# Changing a nanobody against a DUF6310 protein

The target was a DUF6310 domain-containing protein from Cystobacterineae.

Target sequence: MPHAGGANAHNKCADRIKNNSFPGWDVLVNGKQFDALVLATRTLWKVKTDDFDIHSPRSQAFFAKVKLPEIRREAKLAAQCGYNFVVGVKSAAHKAALEKLDKTLTIVVMNWC

Starting nanobody, numbered sequentially along the chain: QVQLVESGGGLVQAGGSLRLSCAASGFKLDVWRMEWYRQAPGKEREGGRGLLVIGHGTRYADSVKGRFTISRDNAKNTVYLQMNSLKPEDTAVYYCNVFGKNPKHILLIYWGQGTQVTVSA

A model of the two together, with the target as the first chain:
């Protein structure tokens, strides 16, 4: 099932999320895009498929810091409509960089990706 | 332009009843799910604390089961929450979520600004 858009690799990572209720679908919540919905756990996912690990440690820290405000807005929007929020990333380094900045985020390394 | 407006809130004494409405305008959607939830006052910034998912259709949170009923009028694009035997613990801002689909494989979830319900002892 094709998404409305997006890169094939990104969409495959999202579609393979365990218990994804609508593989092949994009999710818009009040106009803001999320990548998957898991109804059983009331969870919205955002999938990040950046090649984070190819960057120097300084660049990694900078990119995580720059991206954090949008991730926080996505987390807030999910919470406001009664849903849990998870960020999927491809590497442990990406997870560590985001957790260093904000321990309240739920971040999963997508080993299937 | 899609709008979702909750209404029907207000001040009511314990034991009373209210009927909340959630009206969608500006579009027609293939609506496949409707939920109500509430947020208790003073806990809005605590990551879902004080939030109660009331239910969707035939499933309800234990604390409201038997007192609250969700219904739908598709002709009016409106979802209702009938609340009976209200308790002070039901004081909250009440929200609805409406879930639609479109032919481009997009799930659409809308929620409104909420309506305040205050239940006095």
């Amino acid at each position: 099932m094709p998404h409305a858009g997006g890169a094939n690799a990104h969409n495959k990572c999202a579609d393979r999320i365990k218990n994804n209720s609508f593989p092949g679908w994009d999710v818009l919540v009040n106009g803001k895009q999320f990548d998957a919905l898991v109804l059983a756990t009331r969870t919205l996912w955002k999938v990040k498929t950046d090649d984070f690990d190819i960057h120097s440690p300084r660049s990694q820290a900078f990119f995580a810091k720059v991206k954090l405000p949008e991730i926080r807005r996505e987390a807030k929007l999910a919470a406001q409509c009664g849903y849990n929020f998870v960020v999927g990333v491809k590497s442990a380094a990406h997870k560590a960089a985001l957790e260093k900045l904000d321990k309240t985020l739920t971040i999963v390394v997508m080993n299937w990706c | 332009q899609v709008q979702l407006v909750e209404s029907g809130g207000g001040l009511v004494q314990a034991g009373g009843s209210l009927r909340l409405s959630c009206a969608a305008s500006g579009f027609k959607l293939d609506v496949w799910r409707m939920e109500w939830y509430r947020q208790a006052p003073g806990k809005e910034r605590e990551g879902g604390r004080g939030l109660l998912v009331i239910g969707h259709g035939t499933r309800y949170a234990d604390s409201v089961k038997g007192r609250f009923t969700i219904s739908r009028d598709n002709a009016k694009n409106t979802v209702y929450l009938q609340m009976n035997s209200l308790k002070p613990e039901d004081t909250a801002v009440y929200y609805c979520n409406v879930f639609g689909k479109n032919p481009k494989h997009i799930l659409l979830i809308y929620w409104g600004q909420g309506t305040q319900v205050t239940v006095s002892a």

None of these binders was made or tested; every structure and binding effect was computed.

1. We begin with Lys101 to Tyr, in the binder's CDR3 loop, where the lysine lay against the target's Trp25. The predicted verdict for binding was a large impairment, and the starting design remained the baseline. No reliable bound structure emerged, so any reason is a guess: a rigid ring may have fitted poorly where a flexible chain had rested.

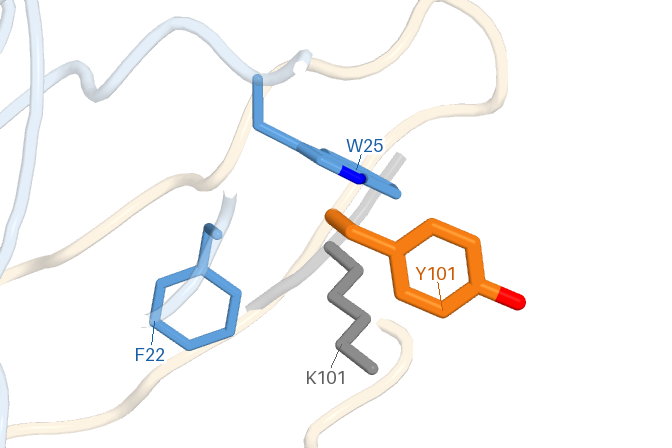
Lys101 to Tyr beside target Phe22 and Trp25, with the old side chain gray, the new one orange and the target's residues blue. Throughout, dashed lines are the polar contacts of just the one model drawn; the text counts only contacts that most of the models share.

2. Next came Ile54 to Arg in CDR2, with Ile106 to Thr and Leu107 to Ile in CDR3. Ile54 had no lasting contact, and Ile106 touched target Ala4 and Leu28. Leu107 rested on target Phe22, Trp25 and Val27, its backbone hydrogen-bonded to Asp26 and Leu28. Against the baseline, this design likely won on binding, and all three changes were carried forward. Arg54 stayed clear of the target, Thr106 touched Asp26 and Leu28, and Ile107 kept the leucine's partners. The binder shifted, its Trp111 gaining a hydrogen bond and packing with target Tyr83, while its Trp32 lost contact and its Glu35 lost a salt bridge to target Arg42. Threonine and isoleucine both suit extended backbones, which may have helped CDR3 pair with the target's strand, but no single change could be credited.

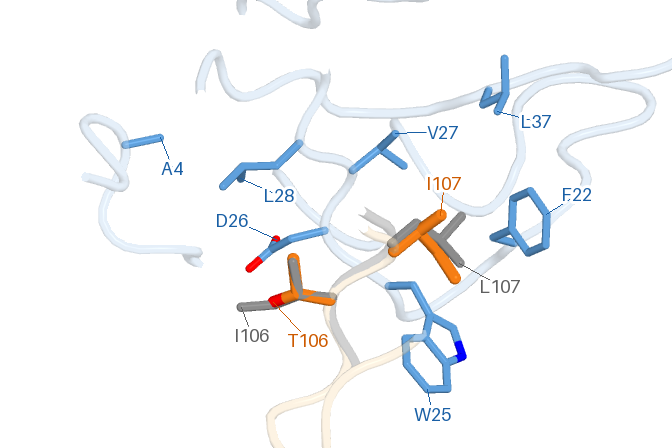
Leu107 to Ile and Ile106 to Thr, with target Ala4, Phe22, Trp25 and Asp26 through Leu28.

3. This design combined Phe99 to Tyr, Ile107 to Val and Ile109 to Leu, all in CDR3. Phe99 touched target Phe22, and Ile107 covered Phe22, Trp25 and Val27. Ile109 sat on target Val29, with backbone hydrogen bonds to Leu28 and Asn30. As for binding, the model had it holding the target far more loosely, and it was dropped. It could not be placed with confidence. Modest alterations in shape and polarity may together have spoiled a close hydrophobic fit.

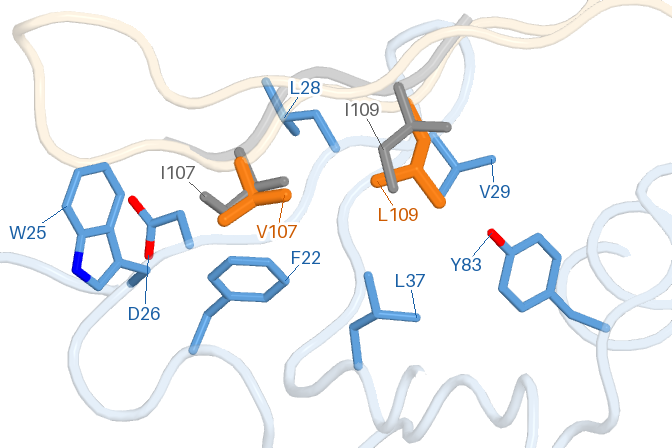
Ile107 to Val and Ile109 to Leu, with target Phe22, Trp25, Leu28, Val29 and Tyr83.

4. Here the changes were His105 to Trp, Leu108 to Trp and Ile109 to Leu. His105 lay on target Trp25 and bonded through its backbone to Asp26, while Leu108 touched target Leu28 and Ile109 touched Val29. For this variant, predicted affinity declined steeply, so the baseline stood. The old contacts at those positions survived, with Trp105 also reaching target Pro2, and Leu109 reaching Leu37, Leu44 and Tyr83. The binder's Trp111, however, stopped packing against Tyr83. The extra bulk may have disturbed the fit more than it added to it.

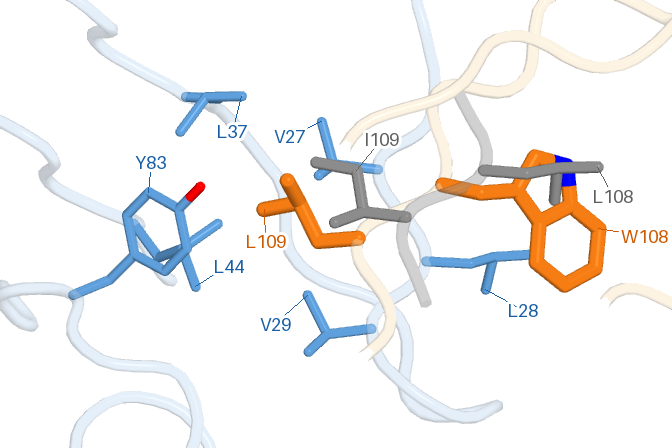
Ile109 to Leu and Leu108 to Trp, with target Val27, Leu28, Val29, Leu37, Leu44 and Tyr83.

5. Then came His105 to Arg alone, replacing the ring that lay on target Trp25. Relative to the baseline, computed affinity increased, and this became the new baseline. The arginine kept the Trp25 contact and the backbone bond to target Asp26, and added a hydrogen bond to the backbone of Gly24. Its long chain probably let it lie along the tryptophan while its polar tip reached the target's loop.

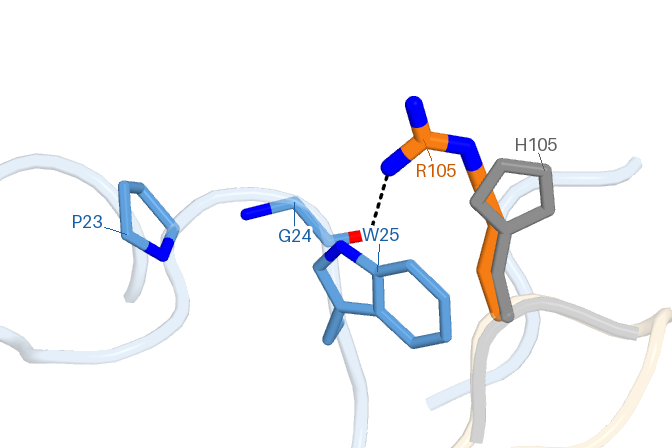
His105 to Arg, with target Pro23, Gly24 and Trp25.

6. Consider Leu108 to Ile, where the binder's leucine rested on the target's Leu28. Think of this as a neutral change for predicted binding; the leucine was kept. Isoleucine only grazed Leu28, which suggested that close packing there contributed little.

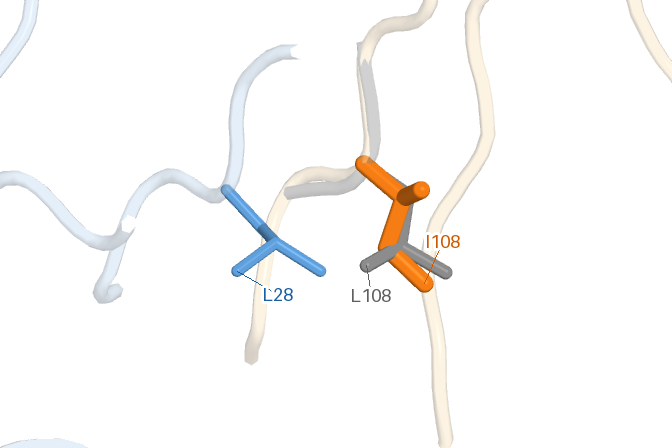
Leu108 to Ile, beside target Leu28.

7. Next door, Ile107 to Glu replaced the side chain covering target Phe22, Trp25 and Val27. With this change introduced, the computed verdict was a severe impairment of binding, and it was discarded. No trustworthy complex was obtained. A carboxylate pays heavily for leaving water, and this hydrophobic patch probably offered nothing in return.

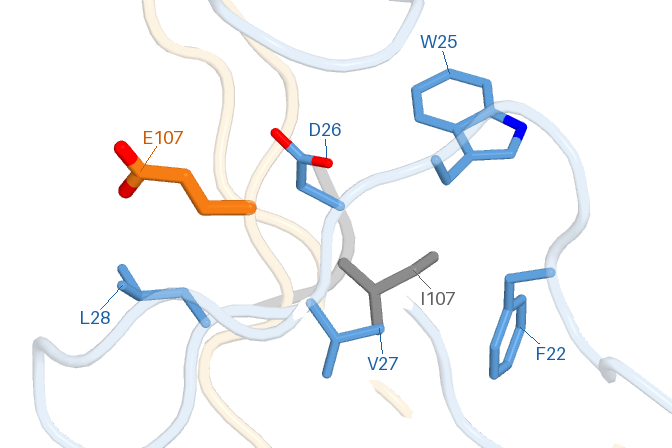
Ile107 to Glu, with target Phe22 and Trp25 through Leu28.

8. This design brought together Lys101 to Tyr, Arg105 to His and Tyr110 to Ala. The lysine and arginine both lay on target Trp25, the arginine also bonded to Gly24, and Tyr110 rested on target Asn30. Against the baseline, it likely lost on binding by a wide margin, and was set aside. Tyr101 and His105 still touched Trp25, but the Gly24 bond was gone and Ala110 scarcely reached Asn30. The binder's Arg45 and Trp111 also lost hydrogen bonds to target Cys81 and Tyr83, respectively. Designs 1 and 5 made the changes at 101 and 105 plausible culprits, leaving the cost of the alanine unknown.

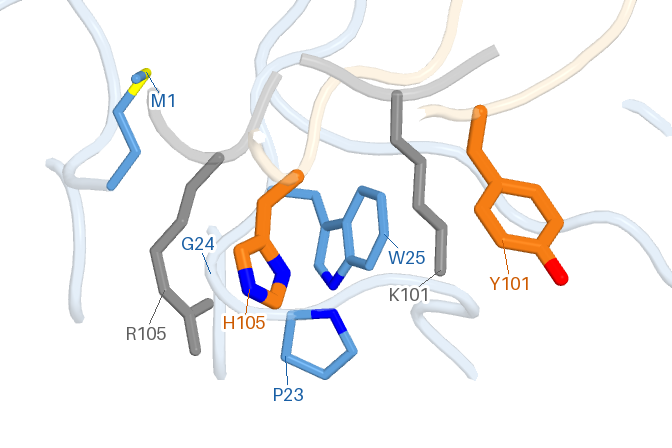
Arg105 to His and Lys101 to Tyr, with target Met1, Pro23, Gly24 and Trp25.

9. Now take Phe99 to Tyr, Thr106 to Arg and Tyr110 to Leu, whose original side chains touched target Phe22, Asp26 and Asn30, respectively. This binder was predicted to hold the target more loosely, and the baseline stayed. Tyr99 left Phe22 and merely brushed target Tyr83, Arg106 lay on Leu28 instead of Asp26, and Leu110 hardly met Asn30. The binder's Arg45 lost its hydrogen bonds to the backbone of target Gln80 and Cys81. Thinner aromatic packing may have mattered, though the changes could not be separated.

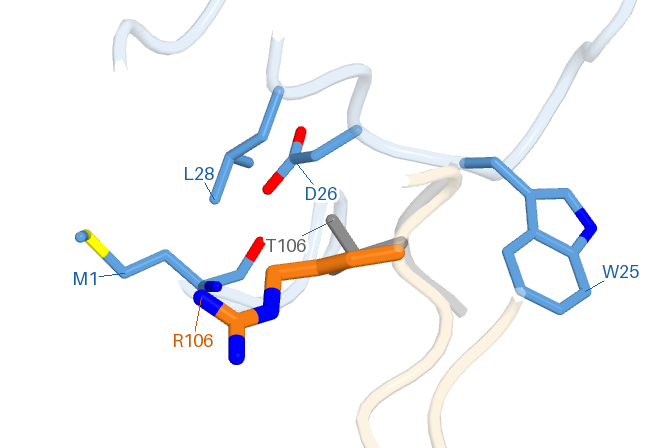
Thr106 to Arg, with target Met1, Trp25, Asp26 and Leu28.

10. Here Ile109 to Leu stood alone. The isoleucine sat on target Val29, between its own backbone bonds to Leu28 and Asn30. For this variant, modelled affinity declined sharply, and isoleucine was retained. Leucine kept those contacts and also reached target Leu44 and Tyr83, but the binder shifted. Its Glu35 regained the salt bridge to target Arg42, while its Trp111 and Arg45 lost hydrogen bonds to Tyr83 and Cys81. Moving the side chain's branch outward seemed enough to reseat the binder, and may also have hurt designs 3 and 4.

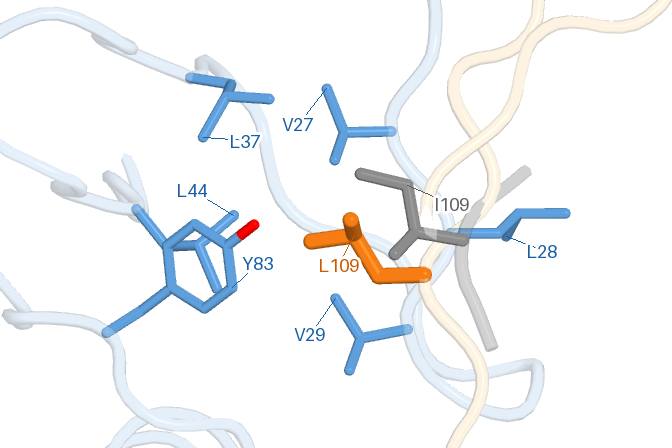
Ile109 to Leu, with target Val27, Leu28, Val29, Leu37, Leu44 and Tyr83.

11. The next changes were Arg105 to Tyr, Thr106 to His and Ile107 to Trp. The original residues ran along the target from Phe22 to Leu28, with 105 and 107 pairing backbone to backbone. Predicted affinity, with the baseline as reference, decreased greatly, and none was kept. Trp107 preserved the isoleucine's contacts, but His106 made only glancing ones. Tyr105 touched target Met1 and Pro2, giving up Gly24, Trp25 and the backbone bond to Asp26. The run of rings may have pried this end of the pairing open.

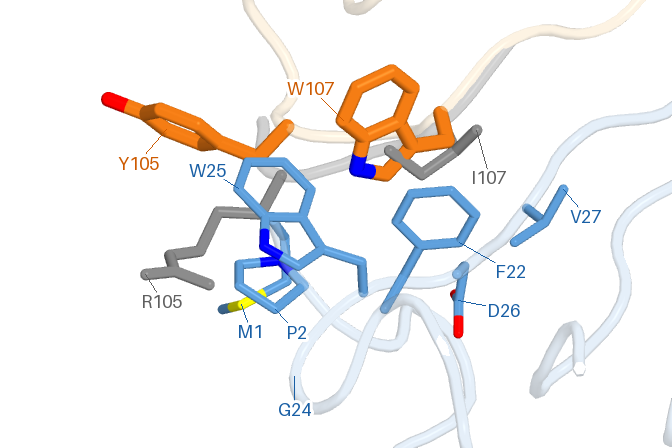
Ile107 to Trp and Arg105 to Tyr, with target Met1, Pro2, Phe22 and Gly24 through Val27.

12. We turn to Gly100 to Leu, at a CDR3 position with no persistent target contact. Think of this as a predicted upgrade to binding, and as the new baseline. The leucine made no lasting contact either, but its neighbor Lys101 now reached target Phe22. In the binder's framework, Arg49 took over from Arg45, bonding to the backbone of target Gln80 and resting on Cys81. Arg45 also ceased to sit near the like charge of target Arg42. Replacing a flexible glycine may have steadied CDR3 in a useful shape.

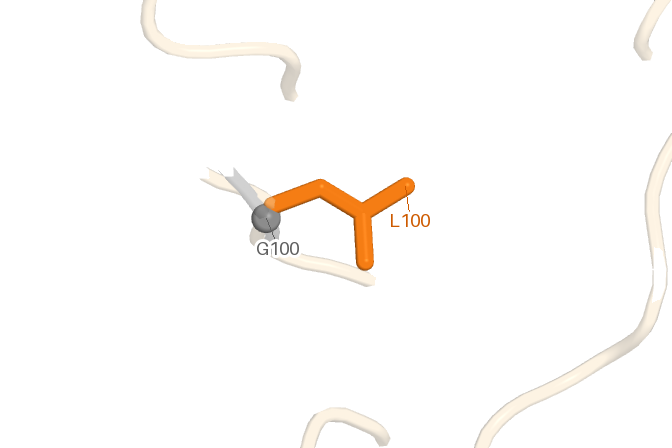
Gly100 to Leu, with no target residue near enough to draw.

13. In CDR2, Leu51 to Ile altered a residue that had no steady contact in the baseline. The predicted verdict for binding was a large impairment, so leucine stayed. Isoleucine also stayed clear of the target. Binder Arg49 lost target Gln80 and Cys81, and Lys101 lost Phe22, while binder Trp32, Arg33 and Glu35 engaged target Phe22, Leu39 and Arg42. The effect was presumably indirect, perhaps through the nanobody's own packing.

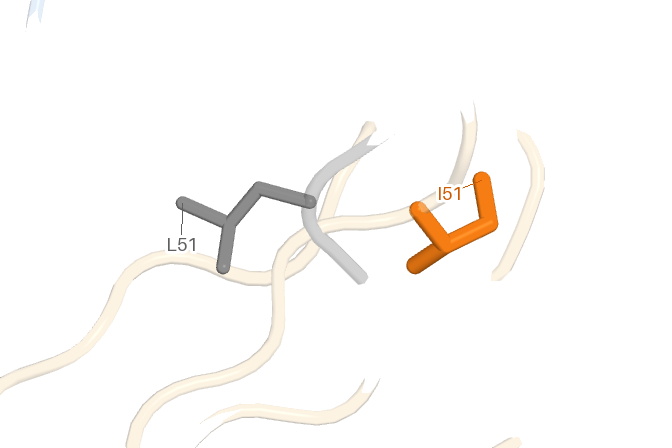
Leu51 to Ile, with the old binder laid onto the new pose and no target residue near enough to draw.

14. Back in CDR3, Asn102 to Thr replaced a residue that only skimmed target Trp25. Against the baseline, it likely tied on binding, and the asparagine remained. Threonine skimmed Trp25 just as lightly, suggesting that either small polar side chain could serve at this edge.

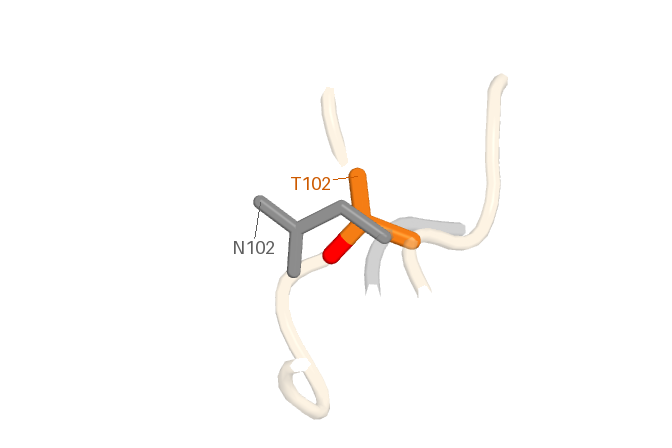
Asn102 to Thr, with no target residue near enough to draw.

15. In CDR1 came Lys28 to Thr, where the binder's lysine had no regular contact with the target. This design was computed to bind much more loosely, and was dropped. Threonine made no contact either, yet binder Arg49 let go of the target and Lys101 left Phe22. Binder Trp32 met target Phe22, and Glu35 and Tyr37 met target Arg42. Nothing at the changed position explained the loss.

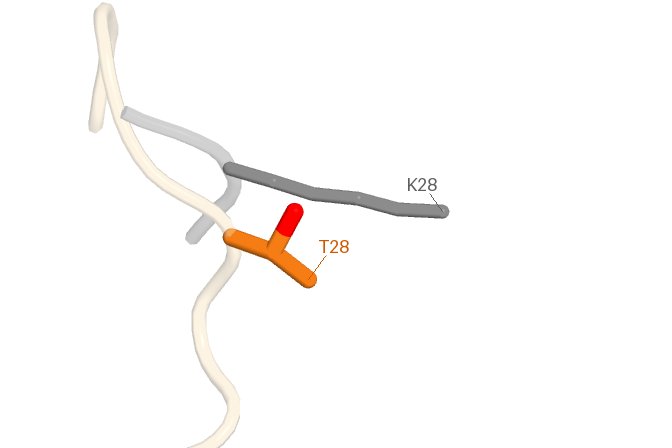
Lys28 to Thr, with no target residue near enough to draw.

16. Val53 to Thr put a hydroxyl in place of a methyl in CDR2, where the valine had no steady target contact. For this variant, expected affinity declined heavily, and valine stayed. Thr53 remained off the target, binder Trp32 reached Phe22, and binder Phe99 reached Leu39. Arg49 again lost its hold, as did Lys101 on Phe22. The added polarity may have unsettled the binder's own surface, but the contacts gave no direct reason.

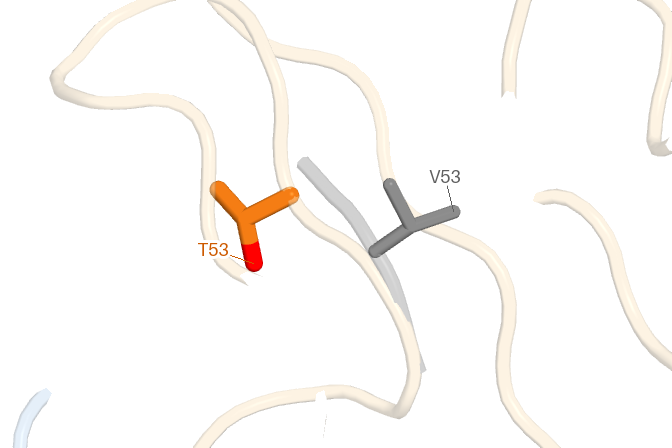
Val53 to Thr, with the old binder laid onto the new pose and no target residue near enough to draw.

17. Then Lys28 to Thr, Leu51 to Ile and Val53 to Thr were combined, all at binder positions without lasting contacts. Modelled affinity decreased greatly relative to the baseline, which was kept. The new residues stayed off the target, but the binder shifted, bringing its Phe99 to target Leu39 and its Trp111 to Arg42. The same Arg49 and Lys101 contacts disappeared, so these changes evidently did not compensate for one another.

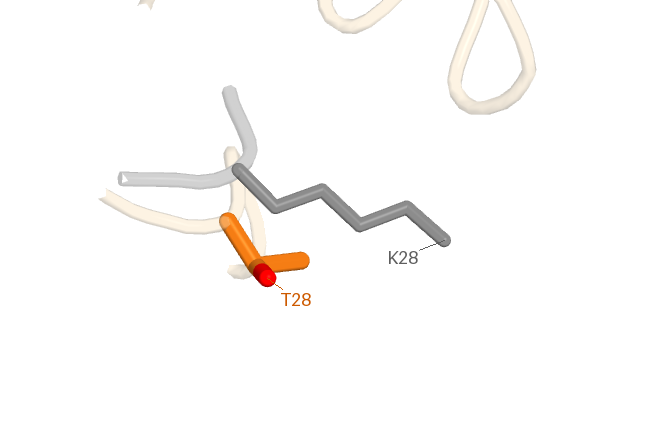
Lys28 to Thr, with no target residue near enough to draw.

18. With Ile109 to Thr, we return to the residue that sat on target Val29 and paired with the backbone of Leu28 and Asn30. Think of this as a major predicted downgrade to binding; it was not kept. No dependable bound arrangement was found. Threonine has isoleucine's branching but is smaller and polar, while leucine had the hydrophobicity with different branching, so the site probably needed both properties.

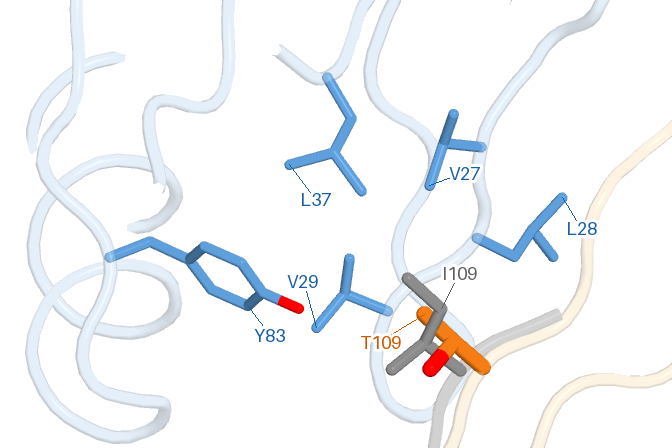
Ile109 to Thr, with target Val27, Leu28, Val29, Leu37 and Tyr83.

19. Arg105 to Glu reversed the charge of the side chain that lay on target Trp25 and bonded to Gly24. The computed verdict for binding was a severe impairment, and arginine stayed. Glutamate kept the Trp25 contact and the backbone bond to Asp26, but lost the Gly24 bond, and binder Lys101 lost target Phe22. A carboxylate cannot donate a hydrogen bond to a backbone carbonyl, and nearby Asp26 may have repelled it.

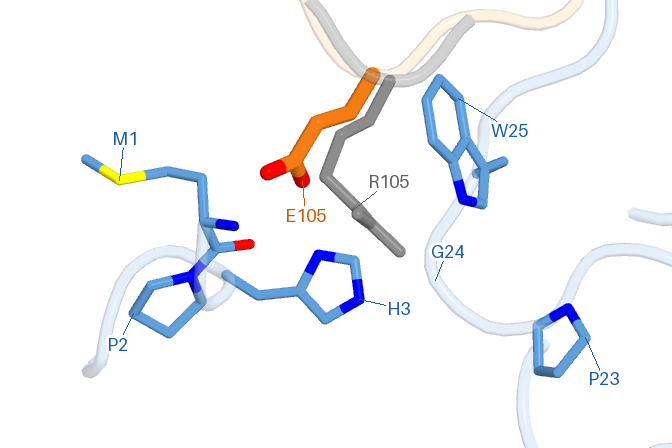
Arg105 to Glu, with target Met1 through His3 and Pro23 through Trp25.

The best overall was design 12, with a confidently modelled interface and far better predicted binding than the start. It carried Ile54 to Arg, Gly100 to Leu, His105 to Arg, Ile106 to Thr and Leu107 to Ile.

Final sequence: QVQLVESGGGLVQAGGSLRLSCAASGFKLDVWRMEWYRQAPGKEREGGRGLLVRGHGTRYADSVKGRFTISRDNAKNTVYLQMNSLKPEDTAVYYCNVFLKNPKRTILIYWGQGTQVTVSA

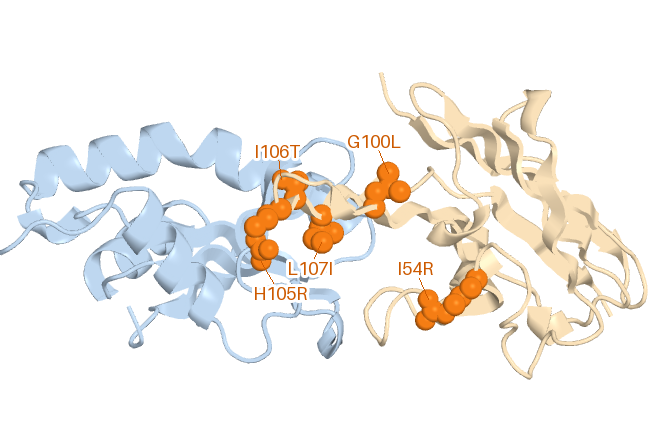
The final complex, with the target pale blue, the binder pale orange and the side chains that differ from the start as orange spheres.

So what did this target want? The predictions favored an extended CDR3 pairing with the target's backbone from Asp26 to Asn30, through binder positions 105, 107, 109 and 111. They favored a hydrophobic side chain at 107 over target Phe22, Trp25 and Val27, isoleucine specifically at 109 over Val29, and arginine at 105 to span Trp25 and Gly24. Binder Lys101 and Phe99 covered the same aromatic patch, Thr106 and Tyr110 met target Asp26 and Asn30, and Arg49 and Trp111 held the region from target Gln80 to Tyr83. Leucine was preferred to glycine at 100, while 102 and 108 each tolerated a conservative change.

The predictions argued against acids at 105 or 107, tyrosine at 101, leucine or threonine at 109, and loading the paired strand with large rings. They also favored leaving binder Lys28, Leu51 and Val53 alone, although these made no steady contact. Extra contacts, even a salt bridge to target Arg42, were no guarantee of better predicted binding.